User: The target is a bacterial ammonia monooxygenase, possibly just one domain of it.

Target sequence: MAKLMEIINGKTFSHIFFCPGCQCGHGVNVKPDNQAPVWTLVGTLDNPTVQPSIRVQSGNEHGPTVCHSFITDGKIQFLSDCTHALAGQTVELPDMDD

Starting antibody Fv, with H: and L: marking the heavy and light chains, each numbered sequentially: VH: QVQLVQSGAEVKKPGSSVKVSCKASGGSLSDMGISWVRQAPGQGLEWMGWILPALDITNYAQKFQGRVIITADESSNTAYMELNSLKSEDTAVYYCAKSYFKILSPGSFLFLQIFDIWGQGTMVTVSS VL: DIVLTQTPLSLPVSLGDQASISCRSSQSLLSSNGENRLHWYLQKPGQSPKLLIYKASNRFSGVPDRFSGSGSGTDFTLKISRVEAEDLGVYFCSQSSYFTTVTFGAGTKLELK

In silico complex, binder last:
């Protein structure tokens, strides 16, 4: 089952996934022509590796939030600077179909 | 309060196309997802696809891939569903429905496929 | 593909009866955060569907408390404690993936005996 969804004509994101740490969607871009930072995707949508790390900074009612991760071989490794409950853990990246 | 108002009923011949509009009021399309769901006479509900207008992202059910085009025009606050190569089996009421969508930060968004607001439906009849 | 099986397909009742509608999923709908991605809609005759229950057990705004949802994983139930005339119609359960497929059950028609 696919763990990334490709966005064919996306200008900011070329791919999206469900982040189990943040319980929301995240996006990355692999298209060098977009006006956005560029990642490298290798492997398949079922078993992806995305390089370099993905860092998403936001906020909530308790202050700034950070989600910082590596996607490798269909798994998501959360670094210790994450502000959510999966900080420091590696889990399977959820399938898009759940 | 968000409302979705759809274009009027249409009668089409096999092989033609239909484009149904869905105008939002009481809220911006950039703050919502729009899904399209159809219901053949006396039948259940069939999801066709969605658009996230703020991100310009679409996704289609496999059954409709290649025949359906879902678009949005944020300046008119209107979403559209176009179904091509119509067959008699496409005779149905077509609904647009609002889902939860919110941009949380650059690179992060909330999207929940729970349909809290529905359009009134558009009857499309395909007959020779 | 996830299949939702509703039972019964037709549920004849008298007003004031308790009604119970089942929805069974071919796969677990329990997400990693403990929430079930199963929702209930009511379609009254001649109307669009309306949301009743989301995430298995949460009543949507304006839905009377005689409606309750329960269940987890693969087995879900919608209950109406005292059926009123305005409750008649077709009830659909629905599952939602994160970004892809939405599936509906075939519906349960709640109708007078």
């Amino acid at each position: 089952m696919a763990k990334l969804m490709e966005i064919i004509n996306g200008k900011t994101f070329s791919h999206i996934f469900f982040c189990p740490g943040c319980q929301c969607g995240h996006g990355v871009n692999v298209k060098p022509d977009n006006q956005a930072p560029v990642w490298t995707l290798v492997g398949t949508l079922d078993n992806p590796t995305v390089q370099p790390s993905i860092r998403v900074q936001s906020g909530n009612e308790h202050g700034p939030t950070v989600c910082h991760s590596f996607i490798t071989d269909g798994k998501i490794q959360f670094l210790s600077d994450c502000t959510h409950a999966l900080a420091g853990q590696t889990v399977e990246l959820p399938d898009m179909d759940d | 309060q968000v409302q979705l108002v759809q274009s009027g009923a249409e009668v089409k011949k096999p092989g033609s196309s239909v484009k149904v509009s869905c105008k939002a009021s009481g809220g911006s399309l950039s703050d919502m997802g729009i899904s399209w769901v159809r219901q053949a006479p006396g039948q259940g509900l069939e999801w066709m696809g969605w658009i996230l207008p703020a991100l310009d992202i679409t996704n289609y059910a496999q059954k409709f891939q290649g025949r359906v085009i879902i678009t949005a025009d944020e300046s008119s606050n209107t979403a559209y569903m176009e179904l091509n190569s119509l067959k008699s089996e496409d005779t149905a009421v077509y609904y647009c429905a609002k889902s939860y969508f919110k941009i949380l930060s650059p690179g992060s968004f909330l999207f929940l496929q729970i349909f809290d607001i529905w359009g009134q439906g558009t009857m499309v009849t395909v007959s020779s | 593909d996830i299949v939702l099986t509703q039972t019964p397909l037709s549920l004849p009742v008298s007003l004031g009866d308790q009604a119970s509608i089942s929805c069974r999923s071919s796969q677990s709908l329990l997400s990693s955060n403990g929430e079930n991605r199963l929702h209930w809609y009511l379609q009254k005759p001649g109307q669009s569907p309306k949301l009743l229950i989301y995430k298995a057990s949460n009543r949507f705004s304006g839905v009377p408390d005689r409606f309750s949802g329960s269940g987890s994983g693969t087995d879900f139930t919608l209950k109406i404690s005292r059926v009123e005339a305005e409750d008649l119609g077709v009830y659909f359960c629905s599952q939602s993936s994160y970004f892809t497929t939405v599936t509906f059950g075939a519906g349960t028609k709640l109708e007078l005996k």

Advisor: All structures and binding changes here come from computer predictions, with nothing measured in the lab.

User: Does mutating S to I at position L:32 and T to D at position L:100 sacrifice binding strength?

Advisor: Yes, predicted strength falls sharply, so the starting design remains the baseline. In CDR-L1, L:I32 trades serine's hydrogen bond to target Q23 for contact with P20. In CDR-L3, L:T100 hydrogen-bonds to target D97 and the M96 backbone, whereas L:D100 merely rests against D97. Lost bonds and neighbouring negative charges may both hurt.

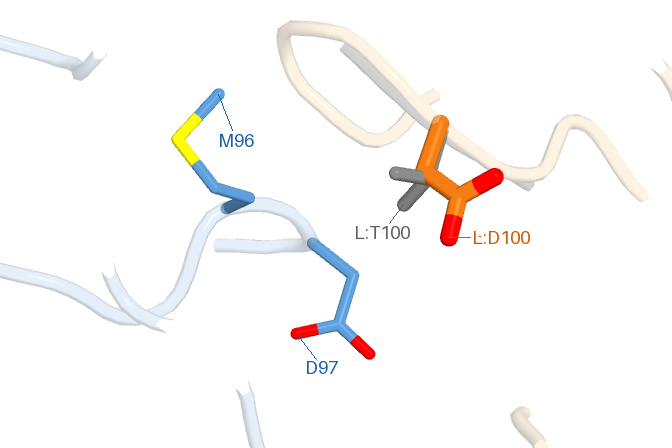
T to D at position L:100 beside target M96 and D97, with the old side chain gray, the new one orange and target residues blue. Dashes in these pictures mark polar contacts in a single prediction; a bond that most other predictions lack is treated as absent in the text.

User: Briefly: A to G at position H:54, T to N at position L:101, and binding?

Advisor: They improve predicted binding, and both enter the baseline. The contacts don't explain why. H:54, in CDR-H2, has no lasting target contact either way, and L:101 only grazes target D97 before and after.

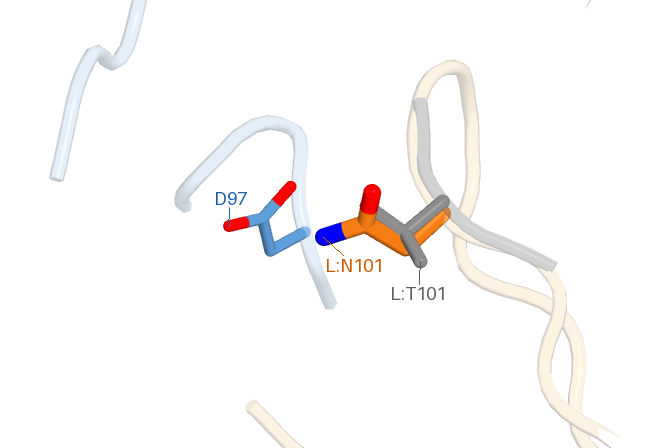
T to N at position L:101, near target D97.

User: Predict the direction in which S to L at position L:97 and Y to P at position L:98 shift affinity.

Advisor: Downward; affinity likely drops steeply. L:L97 loses serine's contact with target D97. L:P98 still meets target F18 but loses tyrosine's backbone hydrogen bonds with M96 and D98. Proline lacks a backbone NH and restricts loop shape, which may disrupt this pairing.

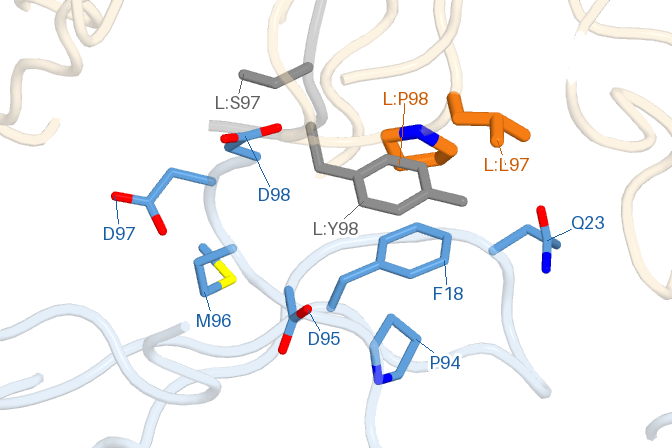
Y to P at position L:98 and S to L at position L:97, with target F18 and P94 through D98.

User: If we mutate L to P at position H:55 and S to T at position H:105, do we lose affinity?

Advisor: Yes, predicted affinity falls a long way. H:P55 gives up leucine's hydrophobic contact with target F13. In CDR-H3, H:T105 still touches target S58 but lacks serine's hydrogen bond to the Q57 backbone. Either loss could matter.

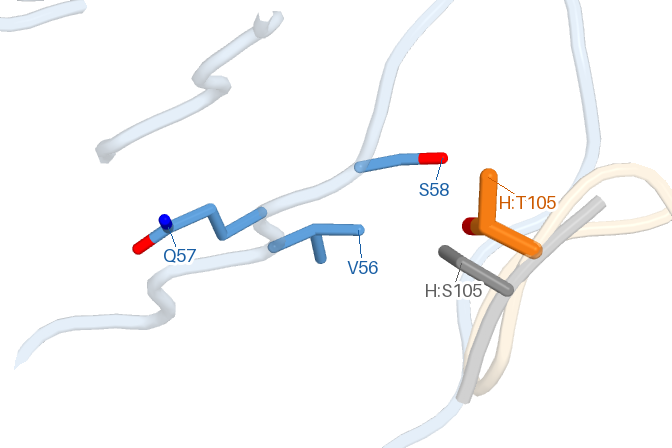
S to T at position H:105, beside target V56, Q57 and S58.

User: How's binding affected by I to V at position H:57 and N to L at position L:33?

Advisor: Negatively, in the prediction. H:V57 preserves the contact with target I7. L:L33 stays against target Q23 but cannot make asparagine's hydrogen bond, suggesting that Q23 prefers a polar partner.

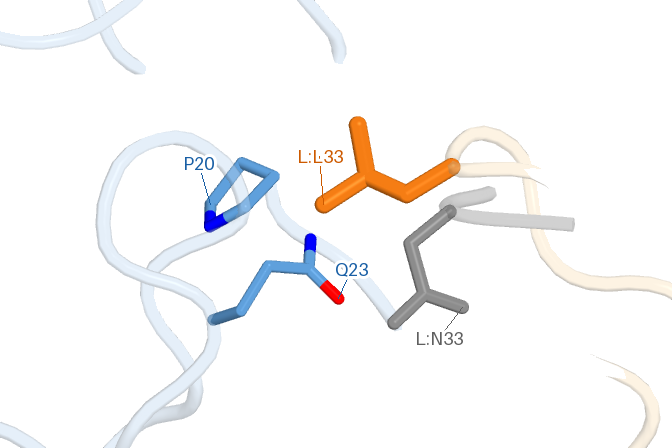
N to L at position L:33, near target P20 and Q23.

User: Does mutating L to N at position H:104 and F to M at position L:99 sacrifice binding strength?

Advisor: Yes, the modelled loss is large. H:N104 gives up leucine's contact with target C24, though its backbone bonds to S58. L:M99 keeps target I16 and M96 but loses F17, F18 and the backbone bond with M96. A flexible methionine probably covers this hydrophobic patch less well than a ring.

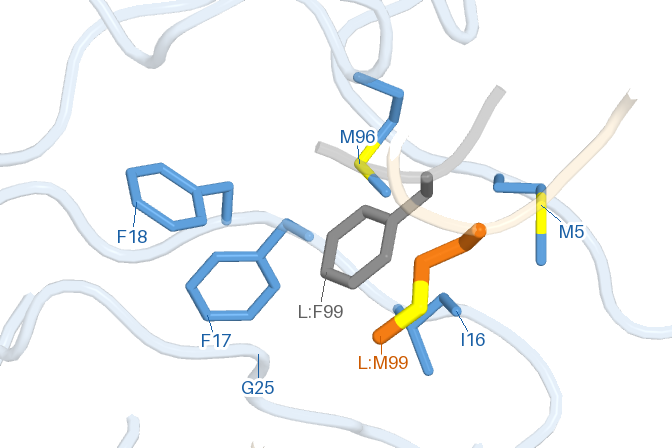
F to M at position L:99, with target I16, F17, F18 and M96.

User: Briefly: G to F at position H:107, N to R at position L:101, and binding?

Advisor: Predicted binding improves, making this the baseline. H:F107 retains glycine's backbone bond with target G27 and adds side-chain contacts with T12, F13, P37 and W39. L:R101 forms a salt bridge with target D97, which asparagine only brushed. Either gain could offset H:S105 loosening from target Q57 and S58.

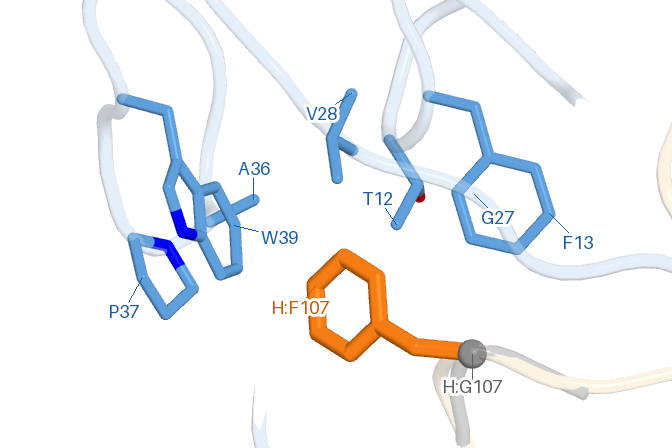
G to F at position H:107, among target T12, F13, G27, P37 and W39.

User: Predict the direction in which S to L at position H:105 and F to M at position H:107 shift affinity.

Advisor: Downward; affinity likely falls substantially. H:L105, like serine, only skims the target. H:M107 keeps target F13, W39 and the G27 bond but loses T12 and P37. L:T100 also lets go of target M96, so the effect may extend across the interface.

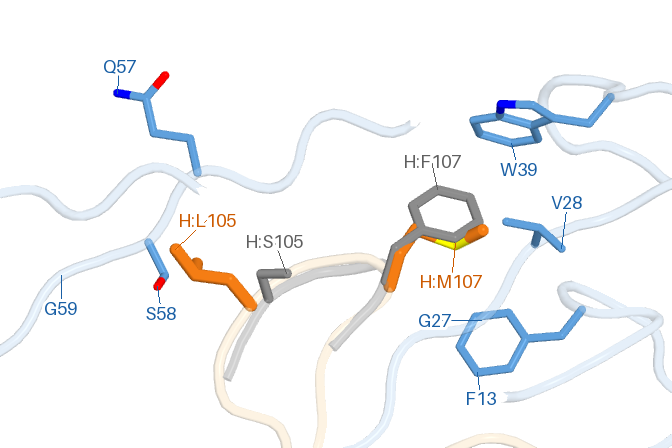
F to M at position H:107 and S to L at position H:105, with target F13, G27, W39, Q57 and S58.

User: If we mutate S to W at position H:105 and F to Y at position H:107, do we lose affinity?

Advisor: Yes, computed affinity drops heavily. Despite its size, H:W105 makes only glancing contact with target Q57 and S58. H:Y107 holds target T12, F13 and the G27 bond but loses P37 and W39. The added bulk may fit this loop poorly.

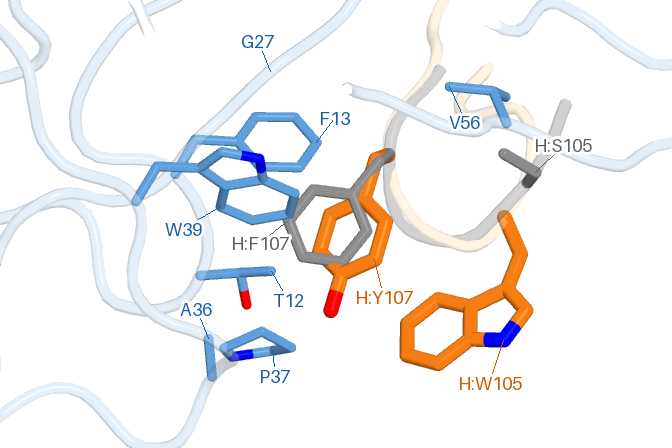
F to Y at position H:107 and S to W at position H:105, with target T12, F13, P37, W39 and V56.

User: How's binding affected by S to I at position L:32 and S to W at position L:97?

Advisor: Negatively, according to the model. L:S32 lightly touches target F18, P20 and Q23, while L:I32 meets L86 instead, hinting at a shifted pose. L:W97 loses serine's contact with target D97. Neither mutation can be singled out as the cause.

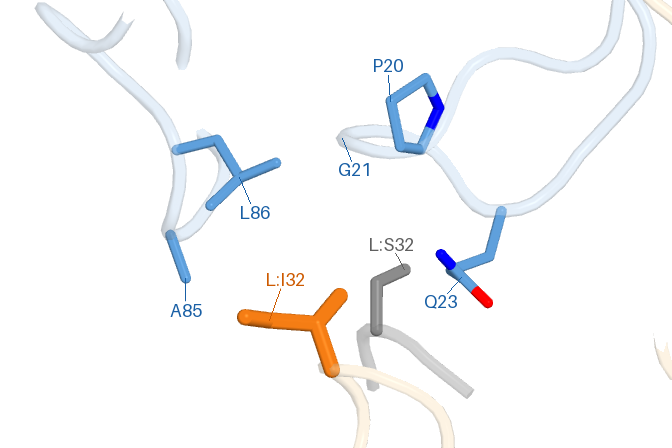
S to I at position L:32, with the old binder laid onto the new pose, near target P20, Q23 and L86.

User: Does mutating S to E at position H:108 and S to D at position L:32 sacrifice binding strength?

Advisor: Yes, predicted strength declines. H:E108 turns serine's faint contacts with target C24, H26 and V56 into closer ones and hydrogen-bonds to H26. However, L:D32 loses touch with the target, and L:T100 loses its bond to the target M96 backbone. Burying a charge at H:108 might also carry a cost.

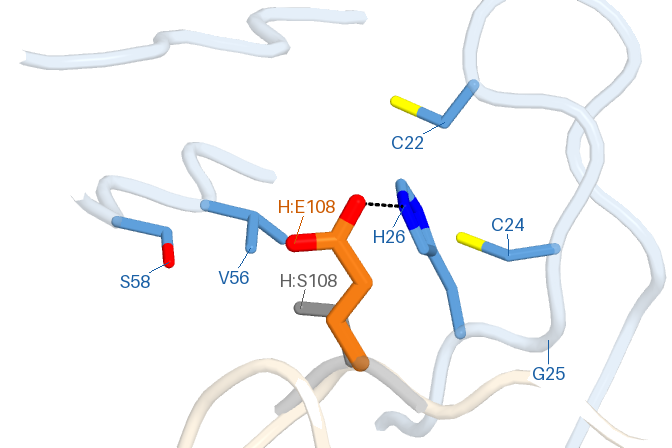
S to E at position H:108, beside target C24, H26 and V56.

User: Briefly: L to F at position H:104, Q to F at position L:27, and binding?

Advisor: They impair predicted binding. H:F104 still meets target C24, but the backbone bond to S58 disappears, perhaps because the ring shifts the loop. L:27 has no stable target contact with either side chain.

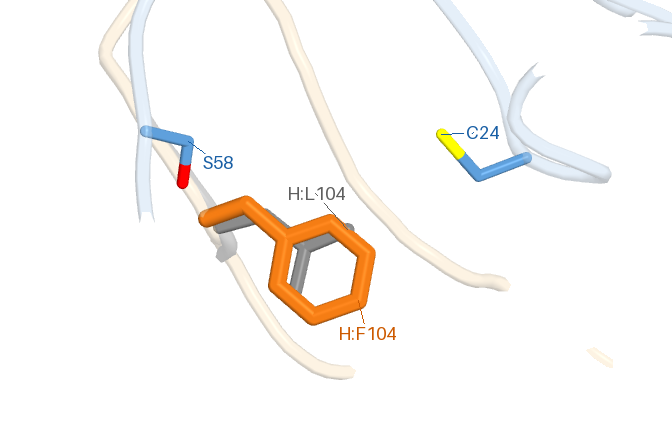
L to F at position H:104, beside target C24 and S58.

User: Predict the direction in which S to H at position H:105 and F to Y at position H:109 shift affinity.

Advisor: Downward; affinity likely drops a great deal. H:H105 settles against target V56, which serine only grazes. H:Y109 keeps target I16 and the G25 backbone bond but loses F13, possibly because its hydroxyl suits that hydrophobic spot poorly. Elsewhere, H:W50 and H:N59 lose target M5, and H:L104 loses C24.

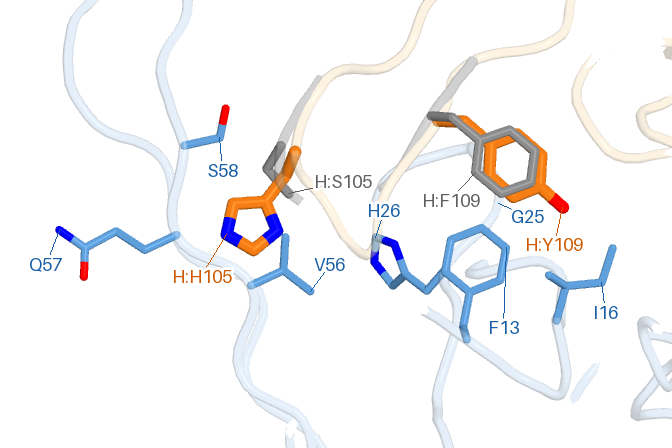
F to Y at position H:109 and S to H at position H:105, with target F13, I16, G25 and V56.

User: If we mutate S to L at position H:105 and S to G at position H:108, do we lose affinity?

Advisor: Yes, predicted affinity falls sharply. Both positions touch the target only lightly before and after, yet L:T100 loses target M96 and L:R101 loses its salt bridge with D97. Every replacement of H:S105 so far accompanies a large drop, suggesting that serine supports the loop's shape, although it never changes alone.

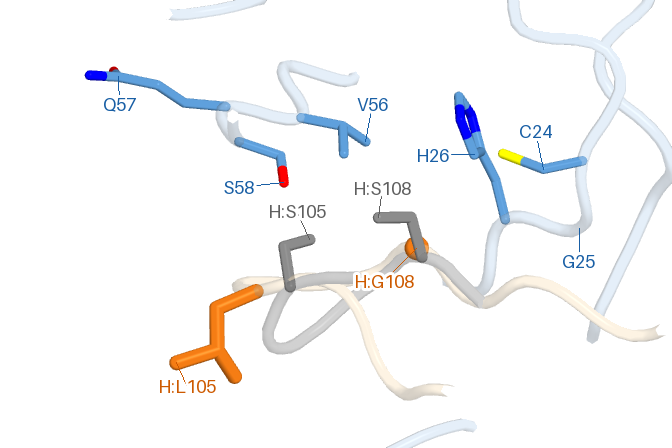
S to G at position H:108 and S to L at position H:105, with target C24 through H26 and V56 through S58.

User: How's binding affected by F to H at position H:111 and R to T at position L:101?

Advisor: Negatively, as modelled. H:111 has no lasting target contact either way, while L:T101 loses arginine's salt bridge with target D97. That supports a role for the positive charge, though H:111 could act indirectly.

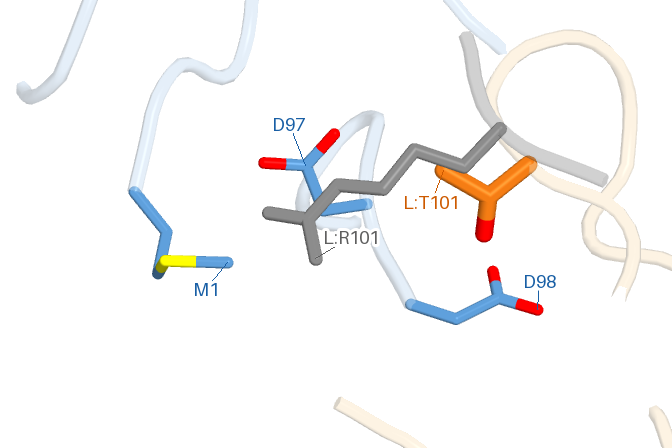
R to T at position L:101, with target M1, D97 and D98.

User: Does mutating L to F at position H:55 and Y to W at position L:98 sacrifice binding strength?

Advisor: No, predicted strength is roughly preserved, and the baseline stays unchanged. H:F55 meets target F13 as leucine does. L:W98 keeps target F18 and exchanges P94 for contact and a backbone bond with D98. Both sites appear to tolerate a larger aromatic side chain.

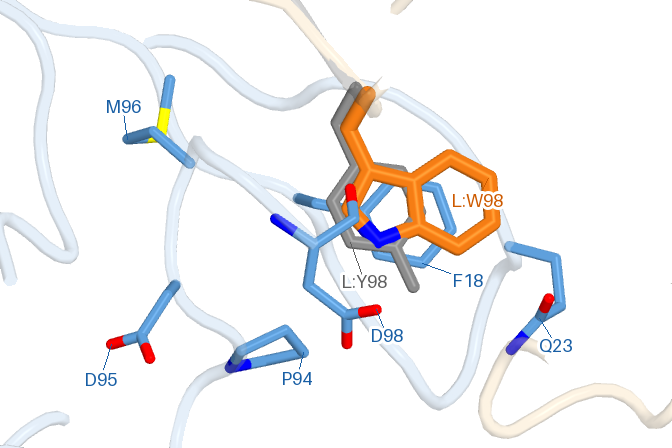
Y to W at position L:98, with target F18, P94 and D98.

User: Briefly: F to Q at position H:107, S to Y at position L:97, and binding?

Advisor: They improve predicted binding, and both join the baseline. H:Q107 keeps target W39 and the G27 backbone bond, trading T12, F13 and P37 for V56, so a ring seems unnecessary here. L:Y97 loses serine's contact with target D97. Nearby, L:Y98 moves from target F18 toward D95, and the L:D1 backbone bonds to target D98 despite their like charges. These mixed changes don't clearly explain the gain.

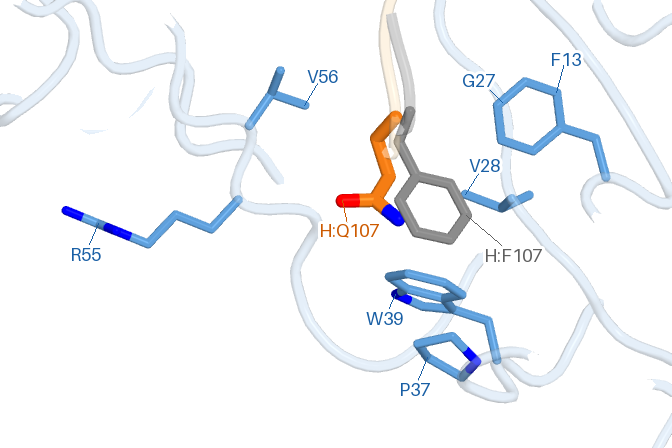
F to Q at position H:107, with target F13, G27, P37, W39 and V56.

User: Which design is best overall, and what does this target want from a binder?

Advisor: That last design is predicted to bind far better than the start, with a confidently modelled interface. It carries H:G54, H:Q107, L:Y97 and L:R101.

Final sequence: VH: QVQLVQSGAEVKKPGSSVKVSCKASGGSLSDMGISWVRQAPGQGLEWMGWILPGLDITNYAQKFQGRVIITADESSNTAYMELNSLKSEDTAVYYCAKSYFKILSPQSFLFLQIFDIWGQGTMVTVSS VL: DIVLTQTPLSLPVSLGDQASISCRSSQSLLSSNGENRLHWYLQKPGQSPKLLIYKASNRFSGVPDRFSGSGSGTDFTLKISRVEAEDLGVYFCSQSYYFTRVTFGAGTKLELK

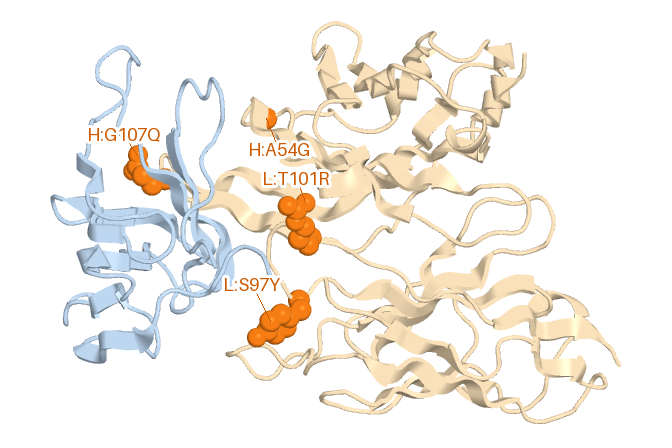
The whole final complex, with the target pale blue, the binder pale orange and side chains that differ from the start as orange spheres.

Because the mutations come in pairs, individual preferences remain inferences. The predictions favor a CDR-H3 whose backbone pairs with target G25 and G27, with H:F109 against F13 and I16, H:L104 against C24, and a small serine at H:105. Glutamine or phenylalanine at H:107 can reach target W39. In CDR-H2, they favor hydrophobic side chains at H:55 and H:57, facing target F13 and I7.

On the light chain, they favor polar L:S32 and L:N33 beside target Q23, aromatics at L:98 and L:99, L:T100 hydrogen-bonding to the target M96 backbone, and a positive L:R101 opposite D97. They disfavor proline at H:55 or L:98, a negative charge at L:100 beside the target's acidic tail, nonpolar replacements facing Q23, and larger side chains at H:105.